# Reading a Thioredoxin-Like Surface, One Mutation at a Time

## The target

The target is a thioredoxin-like fold domain-containing protein from Bacteria candidate phyla. Its Cys-Pro-Thr-Cys stretch resembles the paired-cysteine motif typical of this fold.

Target sequence: MKIQVLGSGCPTCQKLHEVVLKAAKELNLEKQVEYLSGPEGVTKIVELGAMSSPVLAIDDQIVITGFNGDVEKIKSLISGKTKKAGSKYSDDCEYNQESLKVKICSCGENC

The binder is a 76-residue helical minibinder.

Starting binder: SMKMRIIYKTKATLKIIAGEYQGDDADDFRKEAKDLMDKADDMSVKDAIKKAEDLADKYGQGELAKKPLDKVKKEA

In silico complex, binder last:
């Protein structure tokens, strides 16, 4: 499990990091917390698809954007990922296309 | 599409940097960033990235912007 606090290094990003460390410490997961700041933090936020800082991401999934000081909410987000976080990737690309079961999942035209 | 994803990442980089900027001219930076973001959908990828780099440099944020925008360029 990877708990990442992402930001440019601003004071608000630092405060989120402190709250996340407190939440993780209470779950005995403090060593799983990483803080990425500066250009590396901005790069990661963009790669995960957010447009604001700071960001809390767990296993490369954004769970919070912006500052949140609610330690119990953050603990709940971390615990939810620990319990069964992996259950879902999607399966979406289903096939429900009756017209011809092609696996258009990829491109959908003459693929 | 590839273009739309690259434009999105360029806008996101600019919005993050301008949003956290704390200089006395922060309102000006954020206004120029919003204007560029509004126009970016109609630009080529190359022009959008260049203008984002130039705007970040104008407000002294080139170093913060360099790595994320270089990575976006590699995807173009």
């Amino acid at each position: 499990m990877k708990i990442q606090v992402l930001g440019s290094g601003c004071p608000t990003c630092q405060k989120l990091h402190e709250v996340v460390l407190k939440a993780a410490k209470e779950l005995n997961l403090e060593k799983q917390v990483e803080y990425l700041s500066g250009p590396e933090g901005v790069t990661k936020i963009v790669e995960l698809g957010a447009m604001s800082s700071p960001v809390l991401a767990i296993d490369d999934q954004i769970v919070i954007t912006g500052f949140n000081g609610d330690v119990e909410k953050i603990k709940s987000l971390i615990s939810g990922k620990t319990k069964k976080a992996g259950s879902k990737y999607s399966d979406d690309c289903e096939y429900n296309q009756e017209s011809l079961k092609v696996k258009i999942c990829s491109c959908g035209e003459n693929c | 599409s590839m273009k739309m994803r690259i434009i999105y990442k360029t806008k996101a980089t600019l919005k993050i940097i301008a949003g956290e900027y704390q200089g006395d001219d922060a309102d000006d930076f954020r206004k120029e960033a919003k204007d560029l973001m509004d126009k970016a959908d109609d630009m080529s990828v190359k022009d959008a990235i260049k203008k984002a780099e130039d705007l970040a440099d104008k407000y002294g944020q080139g170093e913060l912007a360099k790595k994320p925008l270089d990575k976006v360029k590699k995807e173009a």

Every pose and every verdict below is a computer model's view of the interface, not a laboratory result.

## The site

The target offers a greasy strip (Pro39, Val42, Val46, Met51), two acids (Glu40, Glu47) and a polar corner (Ser8, Ser53) beside Cys10. The binder covers it with two helices. On helix 1, Tyr8, Lys9, Ala12, Ile16 and Glu20 face the target; on helix 4, Leu64, Lys67, Pro68 and Lys71 do.

Each step mutates the reference, meaning the best design so far. Mutations are carried forward only if the new design is predicted to be better.

## Tyrosine 8 to valine, leucine 64 to tryptophan, glutamate 75 to lysine

In the reference, binder Tyr8 touches target Gly49 and Met51 and hydrogen-bonds to the backbone of Gly49. Leu64 sits against Ser8, Gly38, Pro39 and Val42, while Glu75 lies near Glu47, acid beside acid. Do a smaller residue at 8, a larger one at 64 and a reversed charge at 75 help?

Result: a predicted loss, so the reference stands. Trp64 keeps all of leucine's neighbours and Lys75 forms a salt bridge with Glu47, but Val8 only grazes Met51. Valine cannot replace tyrosine's side-chain hydrogen bond, which may contribute; the three mutations cannot be separated.

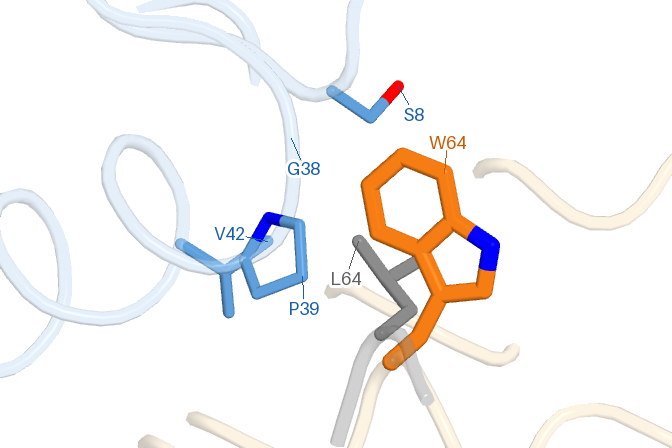
Leucine 64 to tryptophan near target Ser8, Gly38, Pro39 and Val42, with the old side chain gray, the new one orange and the target blue. Only one of the repeated predictions is pictured each time, with dashes for its possible hydrogen bonds; the discussion ignores those that don't recur across predictions.

## Proline 68 to glutamine

Binder Pro68 rests on target Pro39, Val42 and Thr43. Can a flexible, polar glutamine do as well there?

Result: a predicted loss; the reference is unchanged. Gln68 keeps Pro39 and Val42 but drops Thr43. Nearby, Leu64 loses Ser8, Gly38 and Pro39, which probably matters more than the small gains of Tyr8 at Ala50 and binder Met37 at Met51.

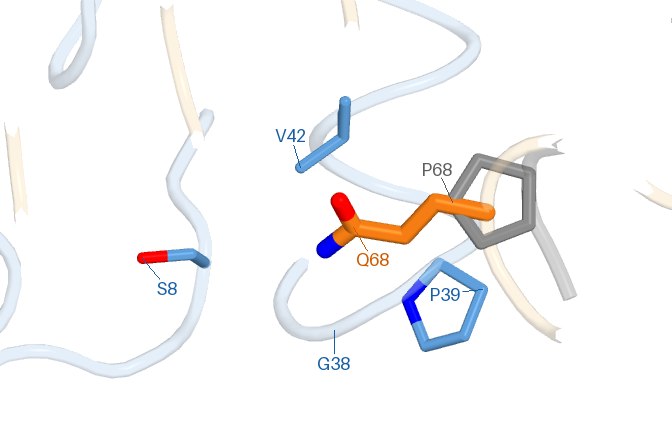
Proline 68 to glutamine, with the old binder laid onto the new pose, near target Ser8, Gly38, Pro39 and Val42.

## Threonine 13 to methionine, proline 68 to tryptophan, glutamate 75 to arginine

Thr13 makes only marginal contact with target Val42 and Val46. Pro68 again starts on Pro39, Val42 and Thr43, and Glu75 beside Glu47. Does adding bulk at 13 and 68, with a positive charge at 75, strengthen the grip?

Result: a large predicted loss, and the reference stays. Met13 does reach Val42 and Val46, and Trp68 meets Ser8, Pro39 and Val42, but Arg75 finds no lasting partner. Ile16 lets go of Val42 and Ile45, and Leu64 of Ser8. Perhaps the larger side chains crowd their neighbours.

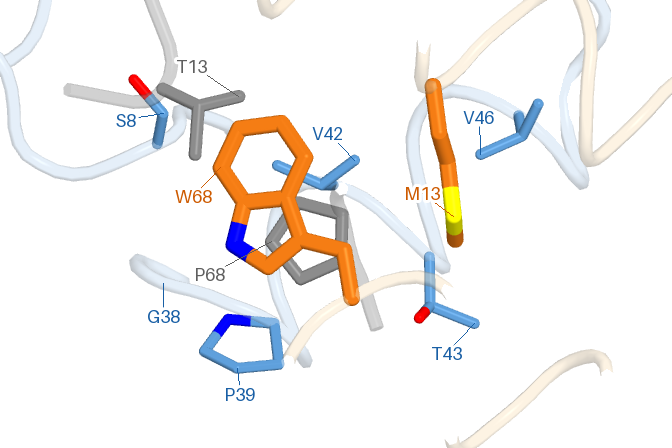
Proline 68 to tryptophan and threonine 13 to methionine near target Ser8, Gly38, Pro39, Val42, Thr43 and Val46.

## Tyrosine 8 to aspartate

This step tests position 8 alone. Tyr8 still touches Gly49 and Met51 and bonds to the backbone of Gly49. What happens when its ring gives way to a short acid?

Result: essentially no predicted change, so the reference is kept. Asp8 has only a fleeting contact with Met51, though binder Met4 now reaches Gly49. The tyrosine's contacts appear to be dispensable in this setting.

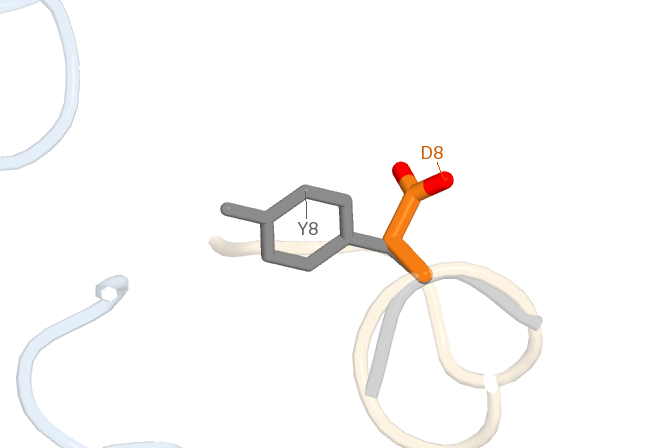
Tyrosine 8 to aspartate, with the old binder laid onto the new pose; no target residue is close enough to be drawn.

## Glutamate 20 to alanine, leucine 64 to arginine, lysine 67 to phenylalanine, proline 68 to glutamine

Glu20 hydrogen-bonds to target Ser8 and Ser53 and touches Cys10. Leu64 covers Ser8, Gly38, Pro39 and Val42; Lys67 sits on Pro39 and pairs with Glu40; Pro68 touches Pro39, Val42 and Thr43. Can the interface absorb four changes at once?

Result: a predicted loss; nothing carries forward. The binder shifts. Ala20 scarcely meets Ser8, Arg64 holds nothing steadily, and Phe67 keeps only Pro39. Gln68 bonds to Thr43 and the backbone of Pro39. One likely contributor is that alanine cannot make glutamate's side-chain hydrogen bonds, but the blame cannot be divided.

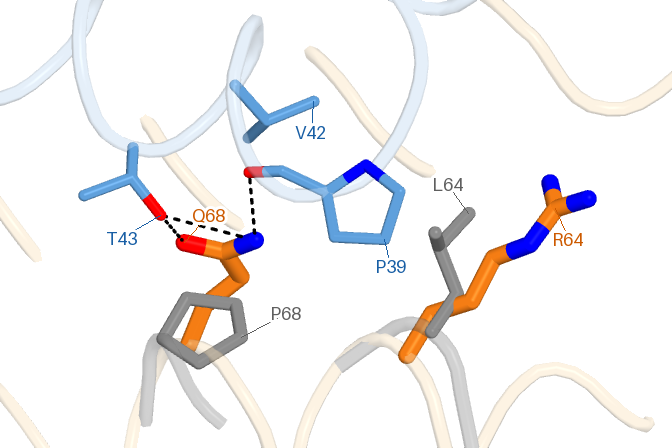
Proline 68 to glutamine and leucine 64 to arginine, with the old binder laid onto the new pose, near target Pro39, Val42 and Thr43.

## Tyrosine 8 to asparagine, alanine 12 to asparagine, leucine 64 to tyrosine

Tyr8 has its Gly49 and Met51 contacts, Ala12 nestles against Val46 and Met51, and Leu64 spans Ser8 to Val42. Would more polar side chains serve these places?

Result: a predicted loss, leaving the reference as it was. Asn8 has no stable contact. Asn12 bonds to the backbone of Ala50 and keeps Met51 but leaves Val46. Tyr64 retains Gly38 and Pro39 only. Polar asparagine is probably a poor match for greasy Val46, though three mutations share the result.

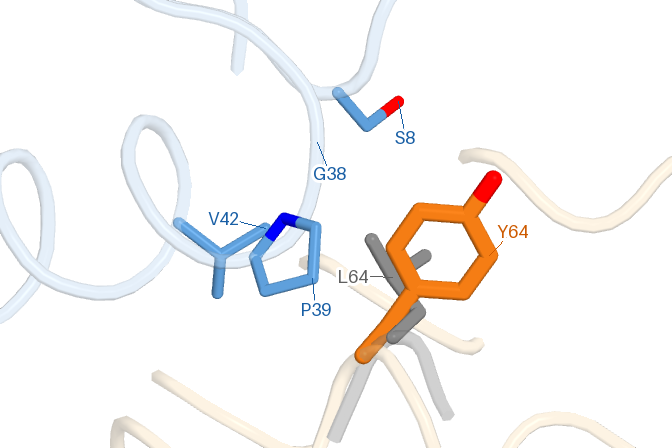
Leucine 64 to tyrosine near target Ser8, Gly38, Pro39 and Val42.

## Glutamate 20 to aspartate

Glu20 bonds to Ser8 and Ser53 and lies against Cys10 and Ser53. Aspartate has the same charge on a shorter side chain. Is the lost length a problem?

Result: a predicted gain, and Asp20 joins the reference. Both serine hydrogen bonds survive, and the side chain now rests on Ser8 and Cys10. The shorter acid perhaps fits this corner more snugly, but so small a change in contacts does not fully explain the gain.

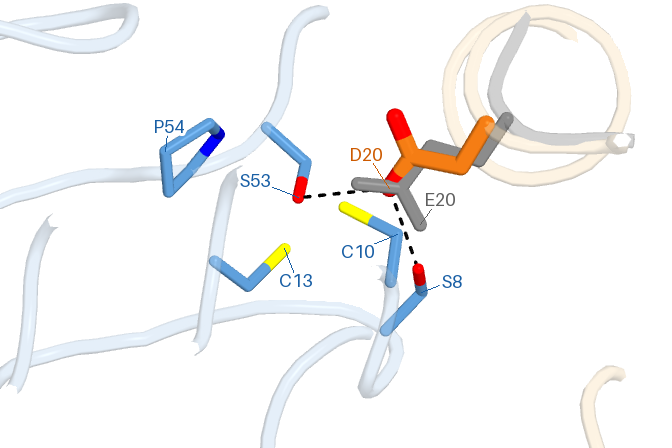
Glutamate 20 to aspartate near target Ser8, Cys10, Cys13, Ser53 and Pro54.

## Lysine 51 to glycine, glycine 62 to alanine, proline 68 to glutamine

Lys51 and Gly62 have no steady target contact; Pro68 touches Pro39, Val42 and Thr43. Glutamine returns to 68, now alongside Asp20 and two changes away from the interface. Does the new setting matter?

Result: a predicted gain, and all three mutations are carried forward. Positions 51 and 62 still touch nothing. Gln68 bonds through its backbone to Thr43, bonds to Glu47 and sits on Thr43 and Val46. Lys9 contacts Glu47 more fully, while Lys71 gives up its salt bridge there. A polar side chain near Glu47 plausibly helps, but the set offers no proof of which mutation matters.

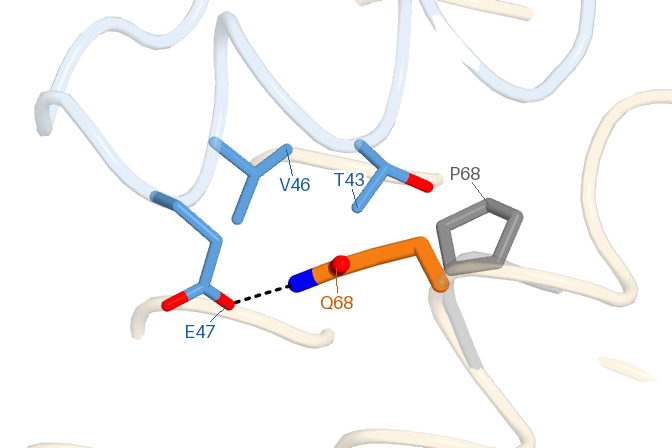
Proline 68 to glutamine, with the old binder laid onto the new pose, near target Thr43, Val46 and Glu47.

## Methionine 4 to phenylalanine, tyrosine 8 to phenylalanine, lysine 9 to methionine, glutamate 75 to leucine

Met4 is idle. Tyr8 has its Gly49 and Met51 contacts, Lys9 lies on Val46 and Glu47 with a salt bridge to the latter, and Glu75 remains near Glu47. Can grease replace polarity and charge along this edge?

Result: a predicted loss; the reference holds. Phe8 keeps Gly49 and Met51, but Met9 retains only Val46, and Phe4 and Leu75 add nothing steady. Gln68 loses its bonds to Thr43 and Glu47. Methionine has no charge to pair with Glu47, a likely contributor among four mutations.

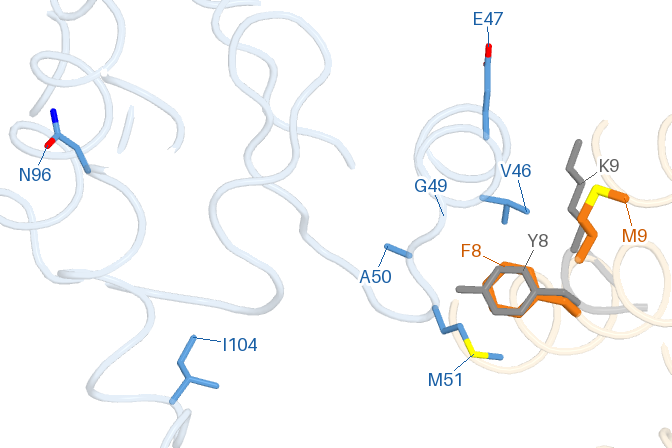
Tyrosine 8 to phenylalanine and lysine 9 to methionine near target Val46, Glu47, Gly49, Ala50, Met51, Asn96 and Ile104.

## Methionine 4 to asparagine, tyrosine 8 to histidine, threonine 13 to leucine, lysine 71 to histidine

Met4 touches nothing, Tyr8 sits at Gly49 and Met51, Thr13 skims Val42 and Val46, and Lys71 lies along Glu47. Do two histidines, an asparagine and a leucine suit these places?

Result: a large predicted loss, so none is adopted. The model cannot settle on how this variant docks, leaving no trustworthy contacts from which to draw a cause.

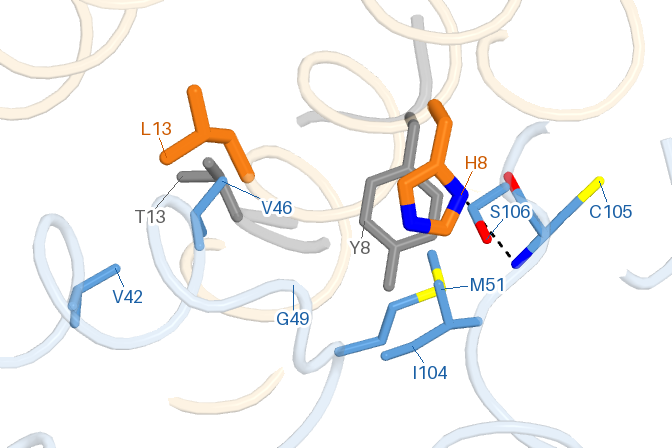
Tyrosine 8 to histidine and threonine 13 to leucine near target Val42, Val46, Gly49, Met51, Ile104, Cys105 and Ser106.

## Lysine 67 to leucine

Lys67 lies on target Pro39 and Glu40. Leucine gives up the positive charge beside an acid for a greasier surface. Which counts for more?

Result: no real predicted change; lysine stays in the reference. Leu67 keeps Pro39 and Glu40 and adds Thr43. The extra greasy contact may roughly offset the lost charge.

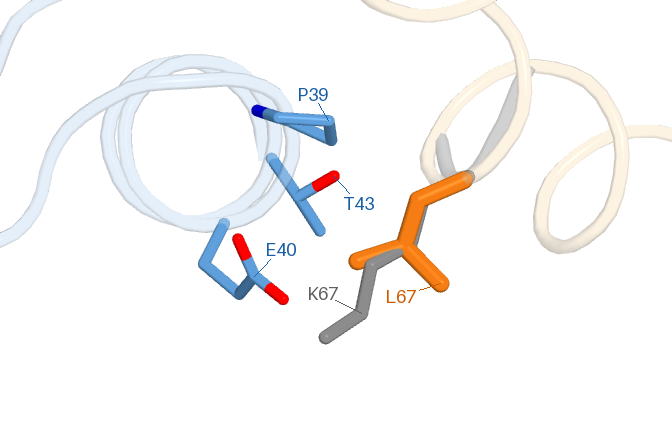
Lysine 67 to leucine near target Pro39, Glu40 and Thr43.

## Arginine 5 to glutamine, tyrosine 8 to phenylalanine, threonine 10 to valine, lysine 67 to leucine

Arg5 and Thr10 make no steady target contact. Tyr8 touches Gly49 and Met51 and bonds to Gly49's backbone; Lys67 sits on Pro39 and Glu40. Leucine at 67 is back, in new company. Does the combination behave differently?

Result: a predicted gain, and all four mutations enter the reference. Phe8 keeps Gly49 and Met51 without the hydrogen bond, Leu67 again adds Thr43, and Ile16 regains Val42. More greasy contact is a plausible reason, but no single mutation can claim the gain.

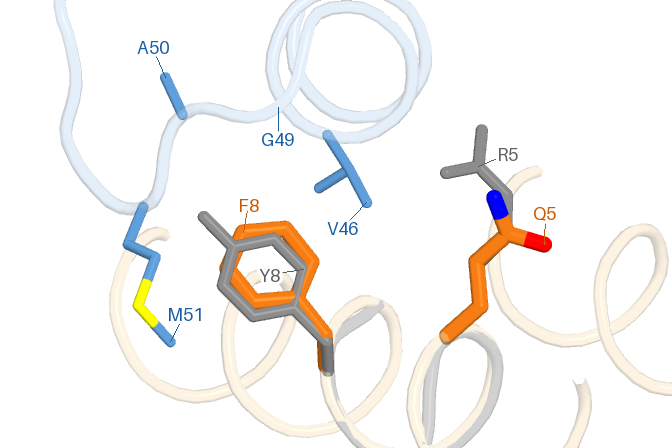
Tyrosine 8 to phenylalanine and arginine 5 to glutamine, with the old binder laid onto the new pose, near target Val46, Gly49, Ala50 and Met51.

## Lysine 9 to histidine, isoleucine 16 to tryptophan, glutamate 63 to valine, leucine 64 to methionine

Lys9 pairs with Glu47 and touches Val46. Ile16 fits among Val42, Ile45, Met51 and Ser52; Glu63 brushes Pro39; Leu64 covers Ser8, Gly38, Pro39 and Val42. Is there room to remodel the centre?

Result: a large predicted loss; the reference remains. Again the predicted placement is too uncertain to read, so the contacts cannot say which mutation is responsible.

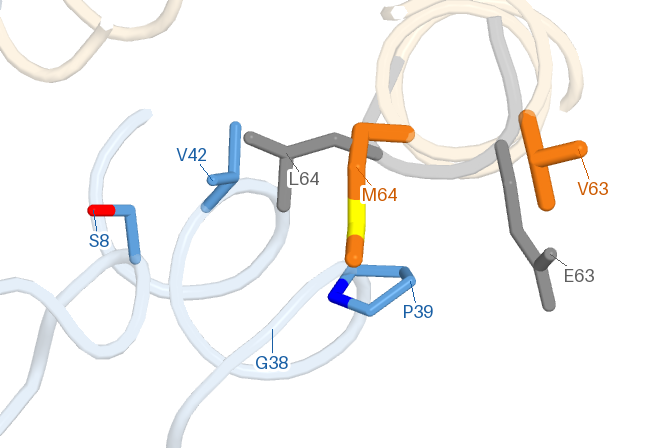
Leucine 64 to methionine and glutamate 63 to valine, with the variant laid onto the earlier design's pose, near target Ser8, Gly38, Pro39 and Val42.

## Threonine 13 to serine, leucine 64 to asparagine, glutamate 75 to tyrosine

Thr13 lightly meets Val42 and Val46, Leu64 covers its usual four neighbours, and Glu75 sits near Glu47. What if 64 turns polar while 13 shrinks and 75 gains a ring?

Result: a large predicted loss, and the reference is untouched. The binder shifts, Asn64 and Tyr75 hold nothing steadily, and Lys9 loses Glu47. Polar asparagine probably suits Pro39 and Val42 poorly, though it did not change alone.

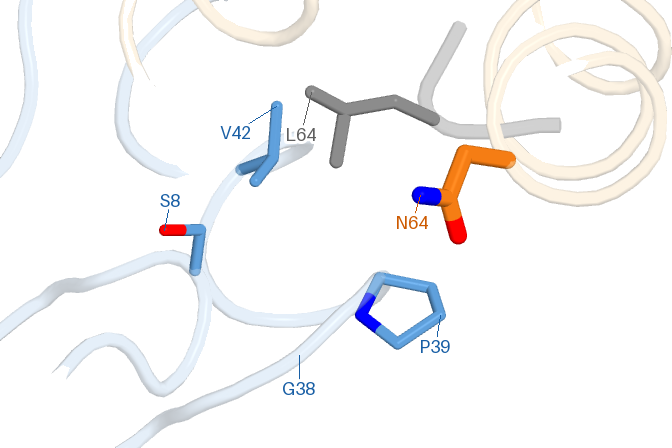
Leucine 64 to asparagine near target Ser8, Gly38, Pro39 and Val42.

## Lysine 11 to arginine, alanine 12 to leucine, leucine 67 to glutamate, lysine 71 to glutamate

Lys11 has a faint contact with Met51, Ala12 fits against Val46 and Met51, Leu67 covers Pro39, Glu40 and Thr43, and Lys71 lies on Glu47. How does the site take a larger residue at 12 and two new acids?

Result: a large predicted loss; the reference stays. Leu12 gains Gly49 and Ala50, yet the binder shifts, Phe8 loses Gly49 and Met51, and Lys9 leaves Glu47. Glu67 keeps only Pro39. Adding negative charge near Glu40 and Glu47 likely causes repulsion, but this is a joint result.

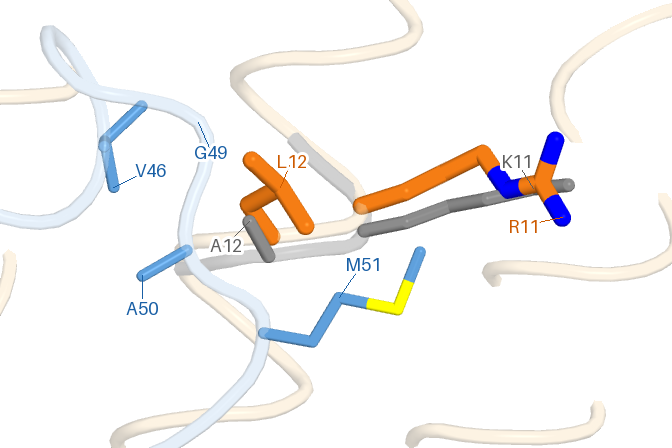
Alanine 12 to leucine and lysine 11 to arginine near target Val46, Gly49, Ala50 and Met51.

## Lysine 9 to asparagine

Lys9 touches Val46 and Glu47 and makes a salt bridge with Glu47. Here it changes alone. Can a short, neutral, polar side chain stand in?

Result: a large predicted loss, so lysine stays. Asn9 keeps Val46 but not Glu47. Gln68 and Lys71 lose Glu47 too, and Leu67 loses Thr43. The missing positive charge is the likeliest reason.

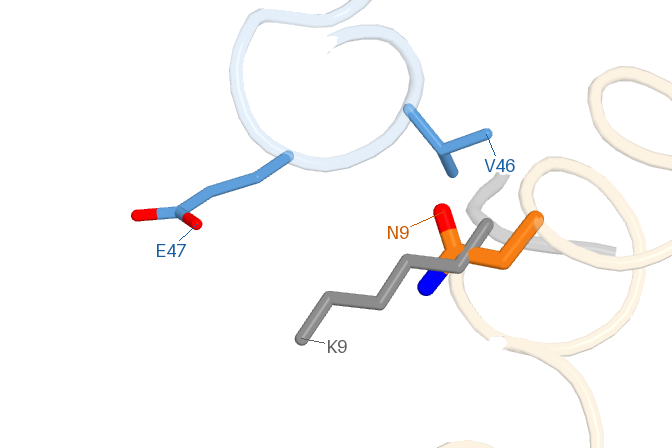
Lysine 9 to asparagine near target Val46 and Glu47.

## Glutamine 68 to leucine

Gln68 bonds to Thr43 through its backbone, bonds to Glu47 and rests on Thr43 and Val46. Would leucine, greasy and similar in size, be a fair exchange?

Result: a predicted loss, and glutamine stays. Leu68 keeps the Thr43 bond and both neighbours but not the bond to Glu47. Lys71 gains a salt bridge with Glu47 as Lys9 loses its own. Leucine's inability to hydrogen-bond through its side chain probably contributes.

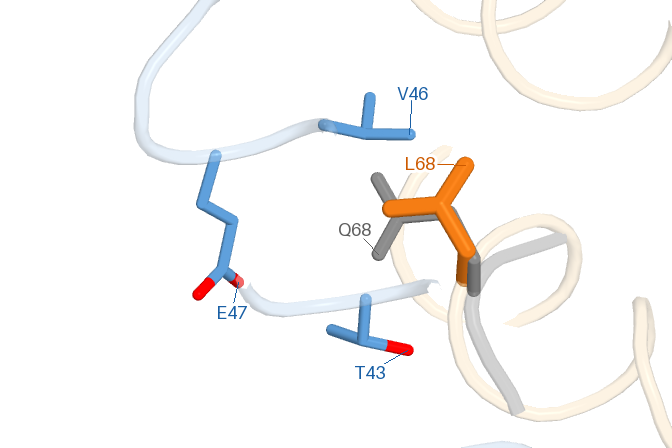
Glutamine 68 to leucine near target Thr43, Val46 and Glu47.

## The final design

The last reference is the overall best, with a large predicted gain over the start. It carries Gln5, Phe8, Val10, Asp20, Gly51, Ala62, Leu67 and Gln68.

Final binder: SMKMQIIFKVKATLKIIAGDYQGDDADDFRKEAKDLMDKADDMSVKDAIKGAEDLADKYGQAELAKLQLDKVKKEA

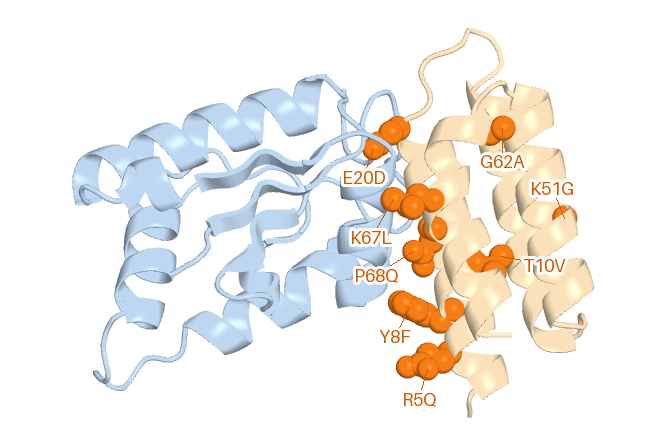
The whole final complex, target pale blue and binder pale orange, with side chains that differ from the start shown as orange spheres.

## What this target wants from a binder

The predictions favor a positive charge facing Glu47. Lysine at 9 has the clearest support, since asparagine alone brings a large predicted loss. Lys71 also lies there, and its replacements, histidine and glutamate, appear only in losing sets.

At the Ser8 and Ser53 corner, they favor a short acid: aspartate at 20 beats glutamate in a direct comparison.

Along the greasy strip, Ala12, Ile16 and Leu64 are worth keeping. Every replacement tried there sits in a losing set, but none was tested alone. Position 67 accepts leucine about as well as lysine; glutamate there came with a large loss, among other changes.

Position 68 depends on its surroundings. Glutamine loses alone in the starting design, belongs to a winning set later, and then outdoes leucine. Position 8 is more forgiving: aspartate alone changes little, and phenylalanine appears in both a losing and a winning set.

Avoid adding acids near Glu40 and Glu47, trading away Lys9, or assuming that more bulk means a better fit. Glu75 remains an open question: it sits awkwardly near Glu47, yet its replacements appear only in losing sets and never alone.